# Reading a nanobody's interface with a KH domain protein

The starting design is a nanobody that sits against a helix and a neighbouring strand of its target, a KH domain protein from Akkermansiaceae.

Target sequence: MHPAVEQIRQYLQLIALQFVQHPEQAELRVAESPQGDAVRFRLILEKTDVARIIGRNGMTASAIRSLAKAAGEKNGIKVIVHMLSHEEAAEQA

Starting nanobody: EVQLVESGGGLVQAGGSLRLFCAASGFTSIPLISAWLRQAPGKRREWVALILKDGWIEYAKSVKDRFTISRDNAKNTVSLQMNSLKPEDTAIYFCAKVYLRDGSSRFSWGQGTQVTVSS

Computed backbone of the complex, before any changes:
């Protein structure tokens, strides 16, 4: 796994530690394409934690996505960050 | 499932010391991150100290040089030595850990232990 992907994983783990109120329902999944040029990070949370991270302003989620995408671009990797409830994640199956 | 139990909290006079302990049970791989966080009444939760799987340690500026995080991987414990305590350190202290399980990062917190520092 590319070192930049591990840095982004760690960044998202630290953010979750600070912000979630229901850590027992928090999960971070990382899926990378076979060529390693696109990586999806799914932070799957209890629904009130999803609302908290998105916030009324949306600025927390926007900043999180922008920083992760910039780190990916620096290393030639397309990065997608999703913040989802467990219901939303199940619907994407 | 990992369960975390904090201990060592209590009431102490300003300038005093306390040592907090966090014991983990259940699924017990070495965590990617072990951390202490705290939440004072009416304030947001803030991180205090962390130790990464590779041994890297970091502290919040407000506690640096007064608090020391350490771990014992054999006993699956993490501790926080708190010296030169101030009333501002009064909070519920939480142990938190991040594990890799089935390709996924999983998060665990304990119930917290109260630390009260009186003047």
């Amino acid at each position: 796994m590319h070192p930049a992907v591990e840095q982004i994983r760690q960044y998202l783990q630290l953010i979750a530690l600070q912000f979630v109120q229901h850590p027992e329902q928090a999960e971070l999944r990382v899926a990378e394409s076979p060529q390693g040029d696109a990586v999806r990070f799914r932070l799957i949370l209890e629904k009130t934690d999803v609302a908290r991270i998105i916030g009324r302003n949306g600025m927390t989620a926007s900043a999180i996505r922008s920083l992760a995408k910039a780190a990916g671009e620096k290393n030639g990797i397309k990065v997608i960050v999703h913040m989802l409830s467990h219901e939303e994640a199940a619907e994407q199956a | 499932e990992v369960q975390l139990v904090e201990s060592g909290g209590g009431l102490v006079q300003a300038g005093g010391s306390l040592r907090l302990f966090c014991a983990a049970s259940g699924f017990t791989s070495i965590p990617l991150i072990s951390a202490w966080l705290r939440q004072a009444p009416g304030k947001r939760r803030e991180w205090v100290a962390l130790i990464l799987k590779d041994g890297w340690i970091e502290y919040a500026k407000s506690v640096k040089d007064r608090f020391t995080i350490s771990r014992d991987n054999a006993k699956n414990t993490v501790s926080l030595q708190m010296n030169s305590l101030k009333p501002e350190d009064t909070a519920i202290y939480f142990c938190a850990k991040v594990y890799l399980r089935d390709g996924s990062s999983r998060f665990s917190w304990g119930q917290g232990t109260q630390v009260t520092v009186s003047s």

Numbering is sequential along each chain and follows no antibody scheme. All structures and binding effects here are predicted by computation, not measured.

The nanobody's I33, L50, L52 and V98 rest on the target helix, while CDR3 residues 104 to 107 run beside the strand. Framework residues R45 and W109 reach the target loop between them. Each trial modifies the best design so far, called the parent.

## 1. S105A

What happens when S105A removes a hydroxyl from CDR3? Predicted affinity falls sharply. S105 hydrogen-bonds to target Q13 and pairs backbone to backbone with target L28. The variant cannot be placed reliably on the target. Since alanine can still make backbone bonds, the hydroxyl is probably the important loss.

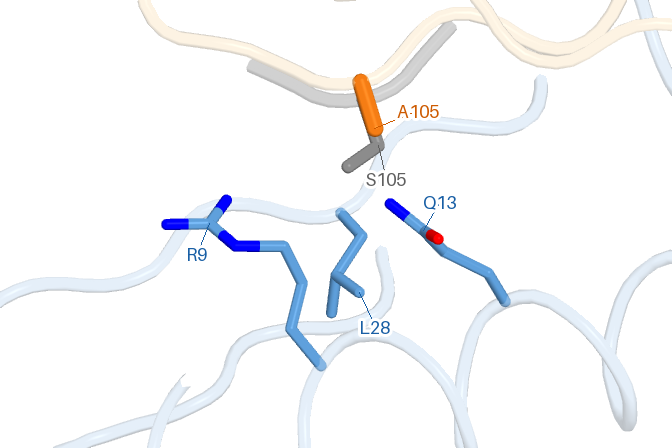
S105A overlaid on the parent's pose near target R9, Q13 and L28, with the old side chain gray, the new orange and target residues blue. Only one of the repeated predictions is pictured each time, with dashes for its possible hydrogen bonds; the text follows the consensus of the predictions, so the two can differ.

## 2. S29G + S105V

How does S29G + S105V fare? It is predicted to bind much more weakly, with no dependable pose. S29 in CDR1 has no stable target contact, so suspicion falls on valine, which lacks a hydroxyl for target Q13, though the glycine could contribute.

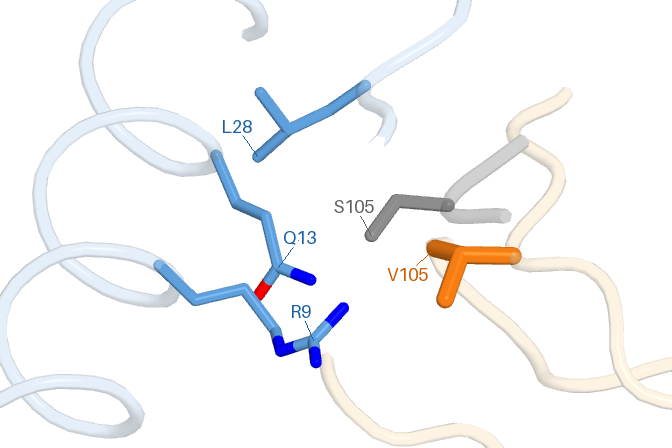
S105V overlaid on the parent's pose, with target R9, Q13 and L28.

## 3. S104N + F107I

What about S104N + F107I, both in CDR3? The predicted effect is strongly negative, and the pose becomes uncertain. S104 hydrogen-bonds to target E27, while F107 nestles among target Q13, A16, L17, P23, A26 and E27. Isoleucine may fill that pocket poorly, but either replacement could be responsible.

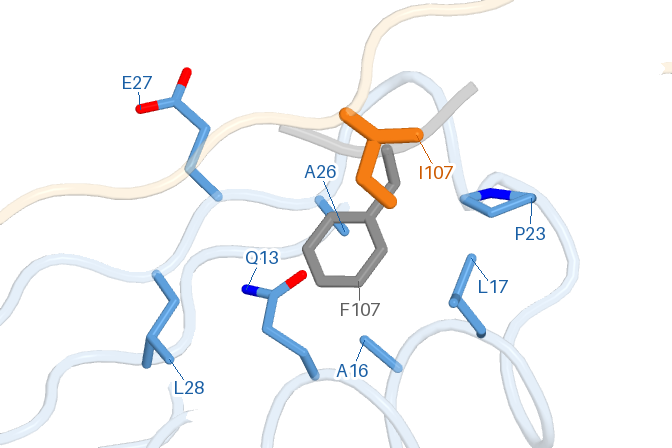
F107I with target Q13, A16, L17, P23 and A26.

## 4. S104W + R106N

Does S104W + R106N help or hurt? Predicted affinity decreases. Both original residues touch target E27, S104 through a hydrogen bond and R106 through a salt bridge. No clear pose emerges, but removing a positive charge beside that glutamate is a plausible cost.

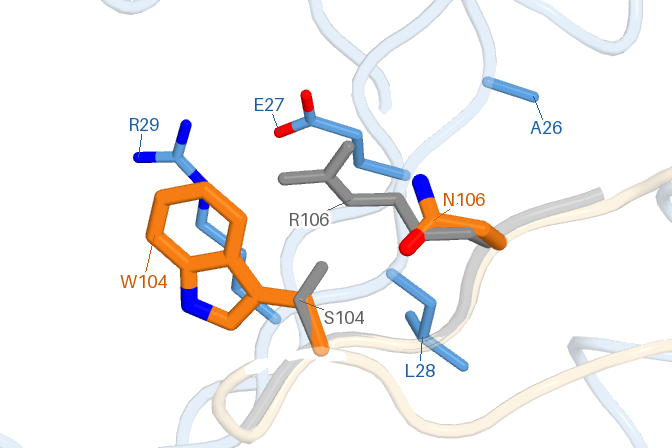
S104W + R106N with target A26, E27, L28 and R29.

## 5. V98Q + F107R

Suppose V98Q + F107R makes CDR3 more polar: what follows? Predicted affinity falls steeply, and placement is unreliable. V98 and F107 both lie against target Q13 and L17. An amide and a charge would probably give up favorable contact with water to cover that leucine.

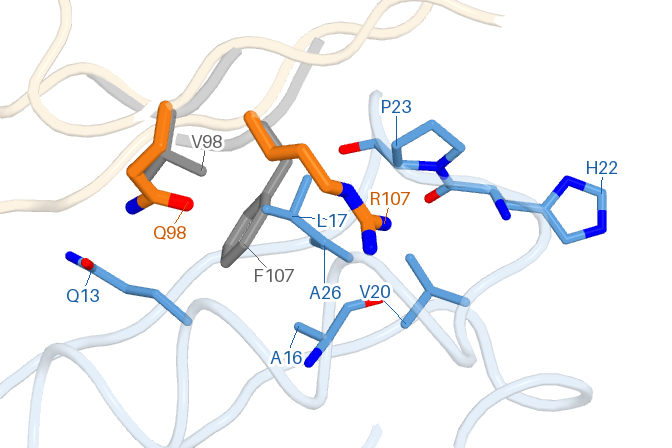
V98Q + F107R overlaid on the parent's pose, with target Q13, A16, L17 and P23.

## 6. L50I + L100E

Which way does L50I + L100E move things? Predicted affinity rises greatly, and this becomes the parent. In CDR3, L100 only grazes target R9, whereas E100 forms a salt bridge with it. In CDR2, I50 touches target L14 just as leucine does. L52 loses contact with target Q10, and S104 with target E27. The new charge pair is the likelier source of the gain, although neither replacement is tested alone.

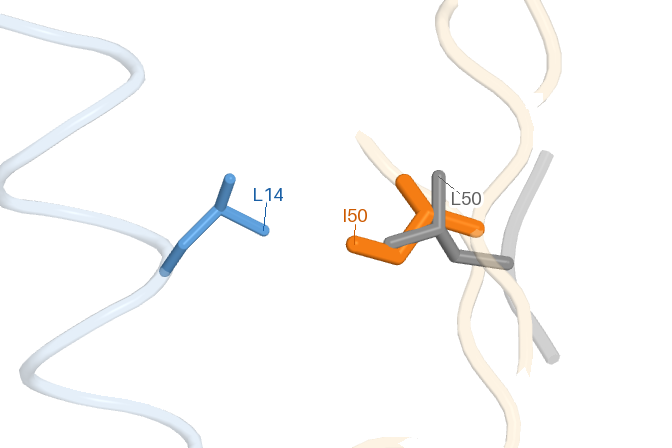
L50I with target L14.

## 7. S105V + R106I

How does the new parent take S105V + R106I? The predicted effect is strongly negative, leaving no trustworthy pose. These hydrocarbon side chains can reproduce neither the hydrogen bond from S105 to target Q13 nor the salt bridge from R106 to target E27, which may explain the result.

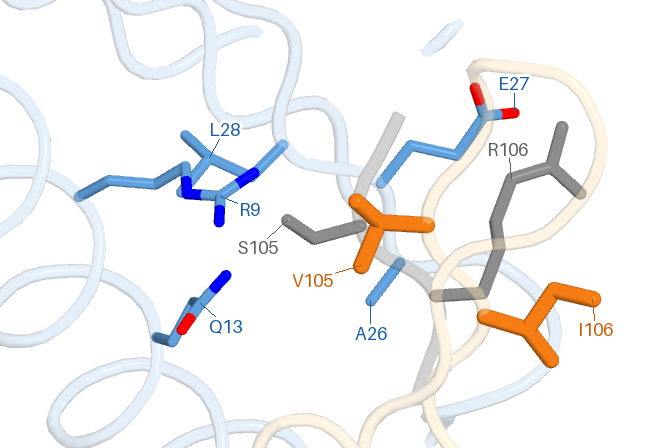
S105V + R106I overlaid on the parent's pose, with target Q13, E27 and L28.

## 8. I33M

What does I33M do in CDR1? Predicted affinity increases, and the replacement is carried forward. I33 touches target Q13 and L14, while M33 touches target Q10 and L14. Framework W47 gains packing against target L14 and a backbone hydrogen bond to target Q18, and R45 gains a bond to the backbone of target L17. I50 largely lets go of target L14. The flexible, unbranched methionine may let the nanobody settle differently along the helix.

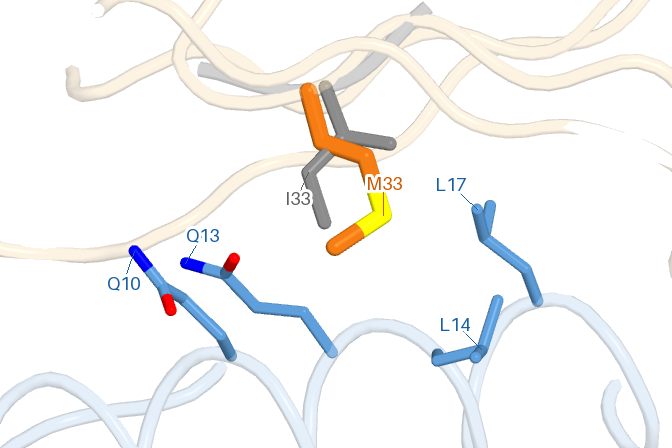
I33M with target Q10, Q13, L14 and L17.

## 9. I50W

What comes of placing a large ring in CDR2 with I50W? The variant is predicted to bind more weakly. I50 merely brushes target L14, whereas tryptophan presses against both target Q10 and L14. The added contacts do not explain the decline.

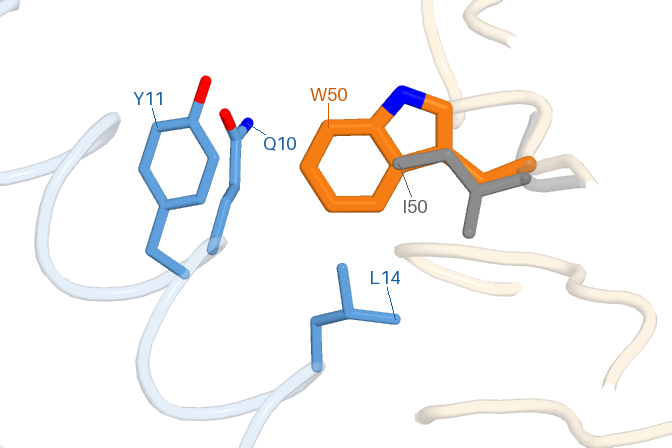
I50W with target Q10, Y11 and L14.

## 10. S105H + F107L

What if S105H + F107L adds one ring and removes another? Predicted affinity decreases sharply, with no settled pose. Histidine may crowd the space serine occupies beside target Q13 and L28, while leucine lacks phenylalanine's flat face for the pocket. Their effects cannot be separated here.

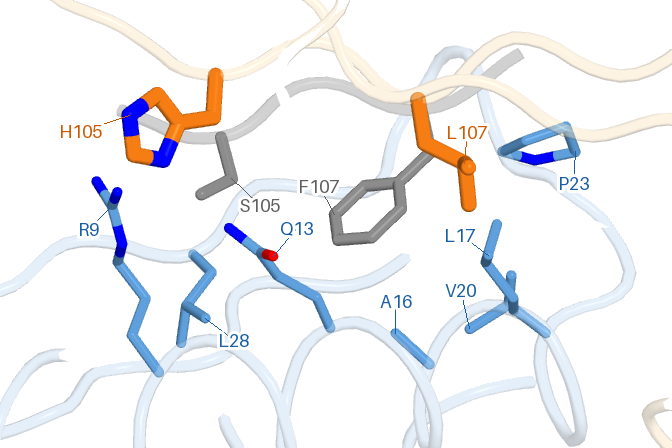
S105H + F107L overlaid on the parent's pose, with target Q13, L17, P23 and L28.

## 11. S105N + R106F

Where does S105N + R106F land? Predicted affinity falls a long way. N105 keeps serine's bonds to target Q13 and L28, and S104 gains hydrogen bonds to target E27 and R29. However, R106 in this parent bonds to the backbone of target E24 and leans on target E27, while F106 only skims target A26. Losing arginine therefore looks like the main cost.

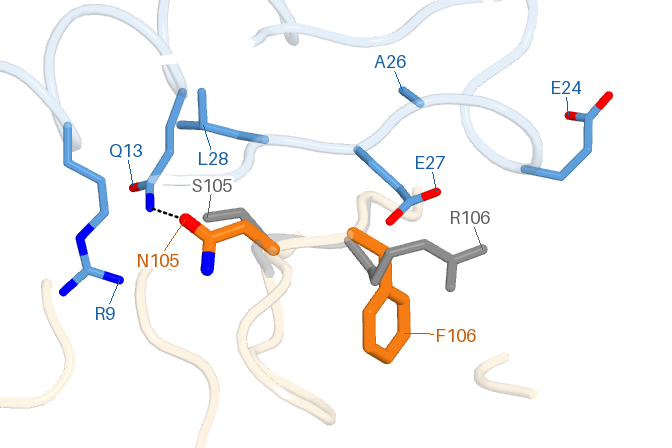
S105N + R106F with target Q13, E24, A26, E27 and L28.

## 12. L32V + A96L

Is L32V + A96L a gain or a loss? The predicted effect is large and negative, and the pose is uncertain. L32 in CDR1 scarcely reaches target R9 and Q13, but A96 in CDR3 sits directly against target L17. Leucine may be too big there, though the pair leaves that unproven.

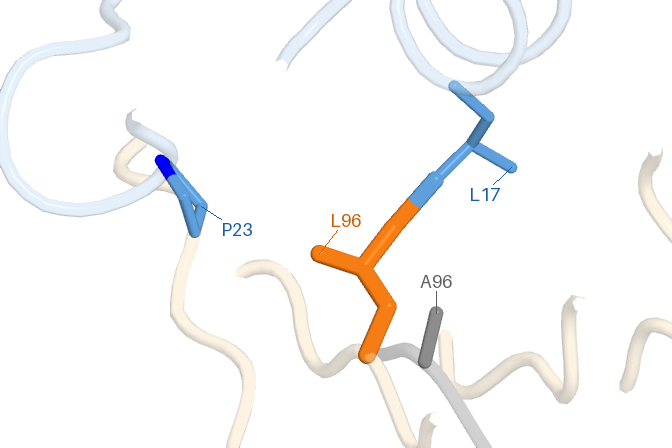
A96L with target L17 and P23.

## 13. A35V + S105L

How do two larger side chains, A35V + S105L, perform? The design is predicted to bind far more weakly and has no reliable placement. A35 in CDR1 lightly touches target L17, where valine might crowd. L105 lacks a polar group for target Q13, echoing the earlier nonpolar replacements there.

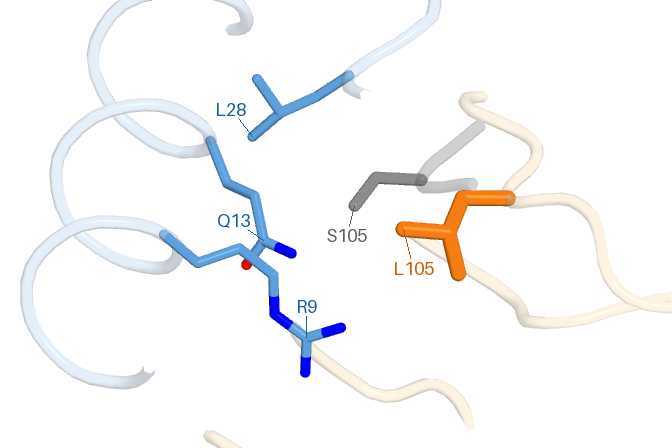
S105L overlaid on the parent's pose, with target R9, Q13 and L28.

## 14. F107D

What does F107D do by itself? Predicted affinity falls steeply, and no convincing pose remains. A short, charged side chain replaces the ring that lies against target A16, L17 and P23. Aspartate probably leaves this largely nonpolar pocket unfilled and is costly to bury.

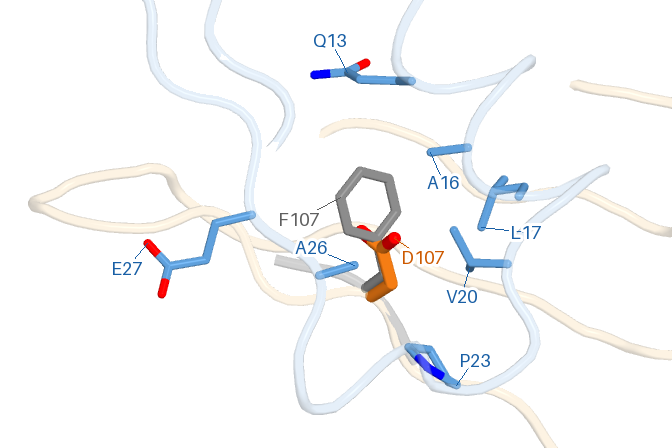
F107D overlaid on the parent's pose, with target A16, L17, P23 and E27.

## 15. E100A + F107I

And E100A + F107I? The predicted effect is strongly negative, with the pose again in doubt. Alanine cannot keep the salt bridge from E100 to target R9, and isoleucine removes the pocket's aromatic occupant. Both losses may contribute.

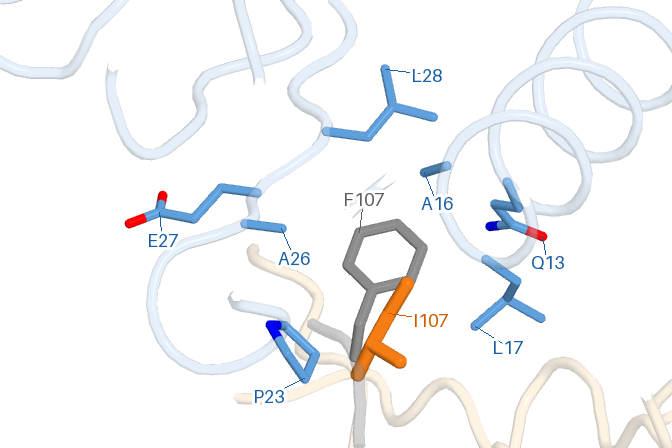
F107I with target Q13, A16, L17, P23 and A26.

## 16. F107V

How does a small hydrophobic replacement, F107V, compare with the parent? Predicted affinity decreases greatly, and the variant finds no clear seat. Valine is nonpolar like phenylalanine, so the pocket between target L17 and A26 appears to demand size and shape as well.

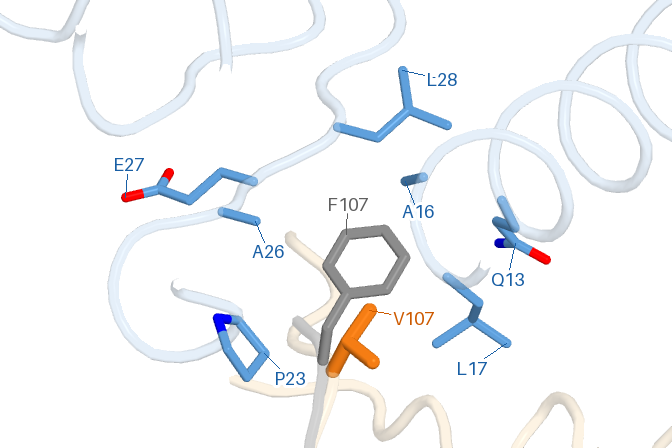
F107V overlaid on the parent's pose, with target A16, L17, P23 and A26.

## 17. S104F + F107L

What if S104F + F107L moves the phenylalanine along CDR3? The variant is predicted to bind much more weakly, and its position is unresolved. In the parent, S104 makes only glancing contact with target E27, L28 and R29. A ring there seemingly cannot make up for the one removed from the pocket, and may bring its own cost.

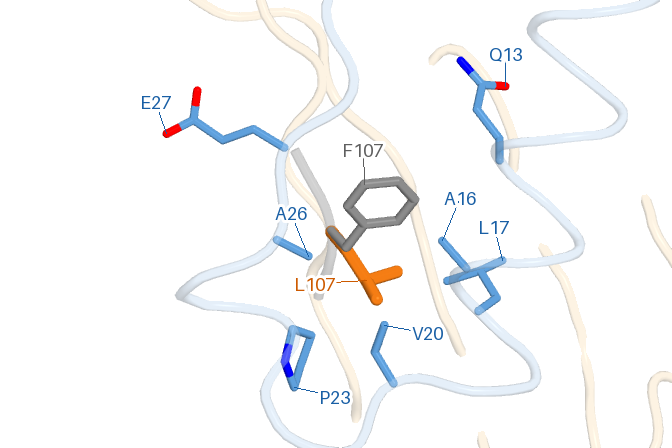
F107L overlaid on the parent's pose, with target A16, L17, P23 and A26.

## 18. A96W + S104K

What results from A96W + S104K? Predicted affinity falls sharply, without a dependable pose. Tryptophan probably overfills the space where A96 meets target L17, although lysine at 104, near the positive target R29, could also be unfavorable.

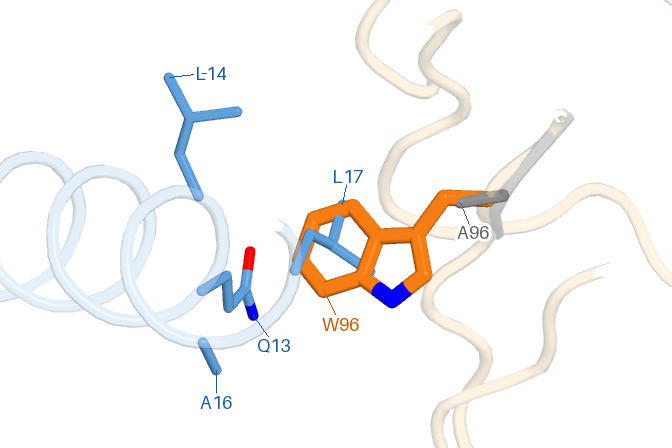
A96W overlaid on the parent's pose, with target Q13, L14, A16 and L17.

## What this target wants from a binder

The best design is the variant from trial 8, carrying I33M + L50I + L100E. It is predicted to bind far more tightly than the start, with a confidently modelled interface.

Final nanobody: EVQLVESGGGLVQAGGSLRLFCAASGFTSIPLMSAWLRQAPGKRREWVAIILKDGWIEYAKSVKDRFTISRDNAKNTVSLQMNSLKPEDTAIYFCAKVYERDGSSRFSWGQGTQVTVSS

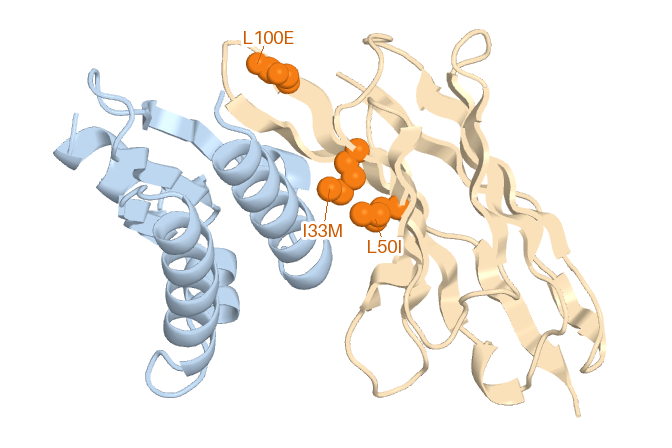
The final complex, with the target pale blue, the nanobody pale orange and the side chains of I33M + L50I + L100E as orange spheres.

The predictions favor an interface centred on CDR3, with phenylalanine at 107 filling the pocket between the target's helix and strand. They favor serine at 105 for bonding to target Q13 and L28, arginine at 106 beside target E24 and E27, and probably glutamate at 100 opposite target R9.

Along the helix, they favor methionine at 33, isoleucine over tryptophan at 50, and apparently a small residue at 96. The nanobody's V98 and framework L37, W47 and W109 complete the packing around target L14, L17 and Q18, while its R45 bonds to the target backbone.

The predictions argue against smaller or charged residues at 107 and nonpolar ones at 105. On the weaker evidence of paired replacements, they also discourage adding bulk at 96 or giving up the arginine at 106.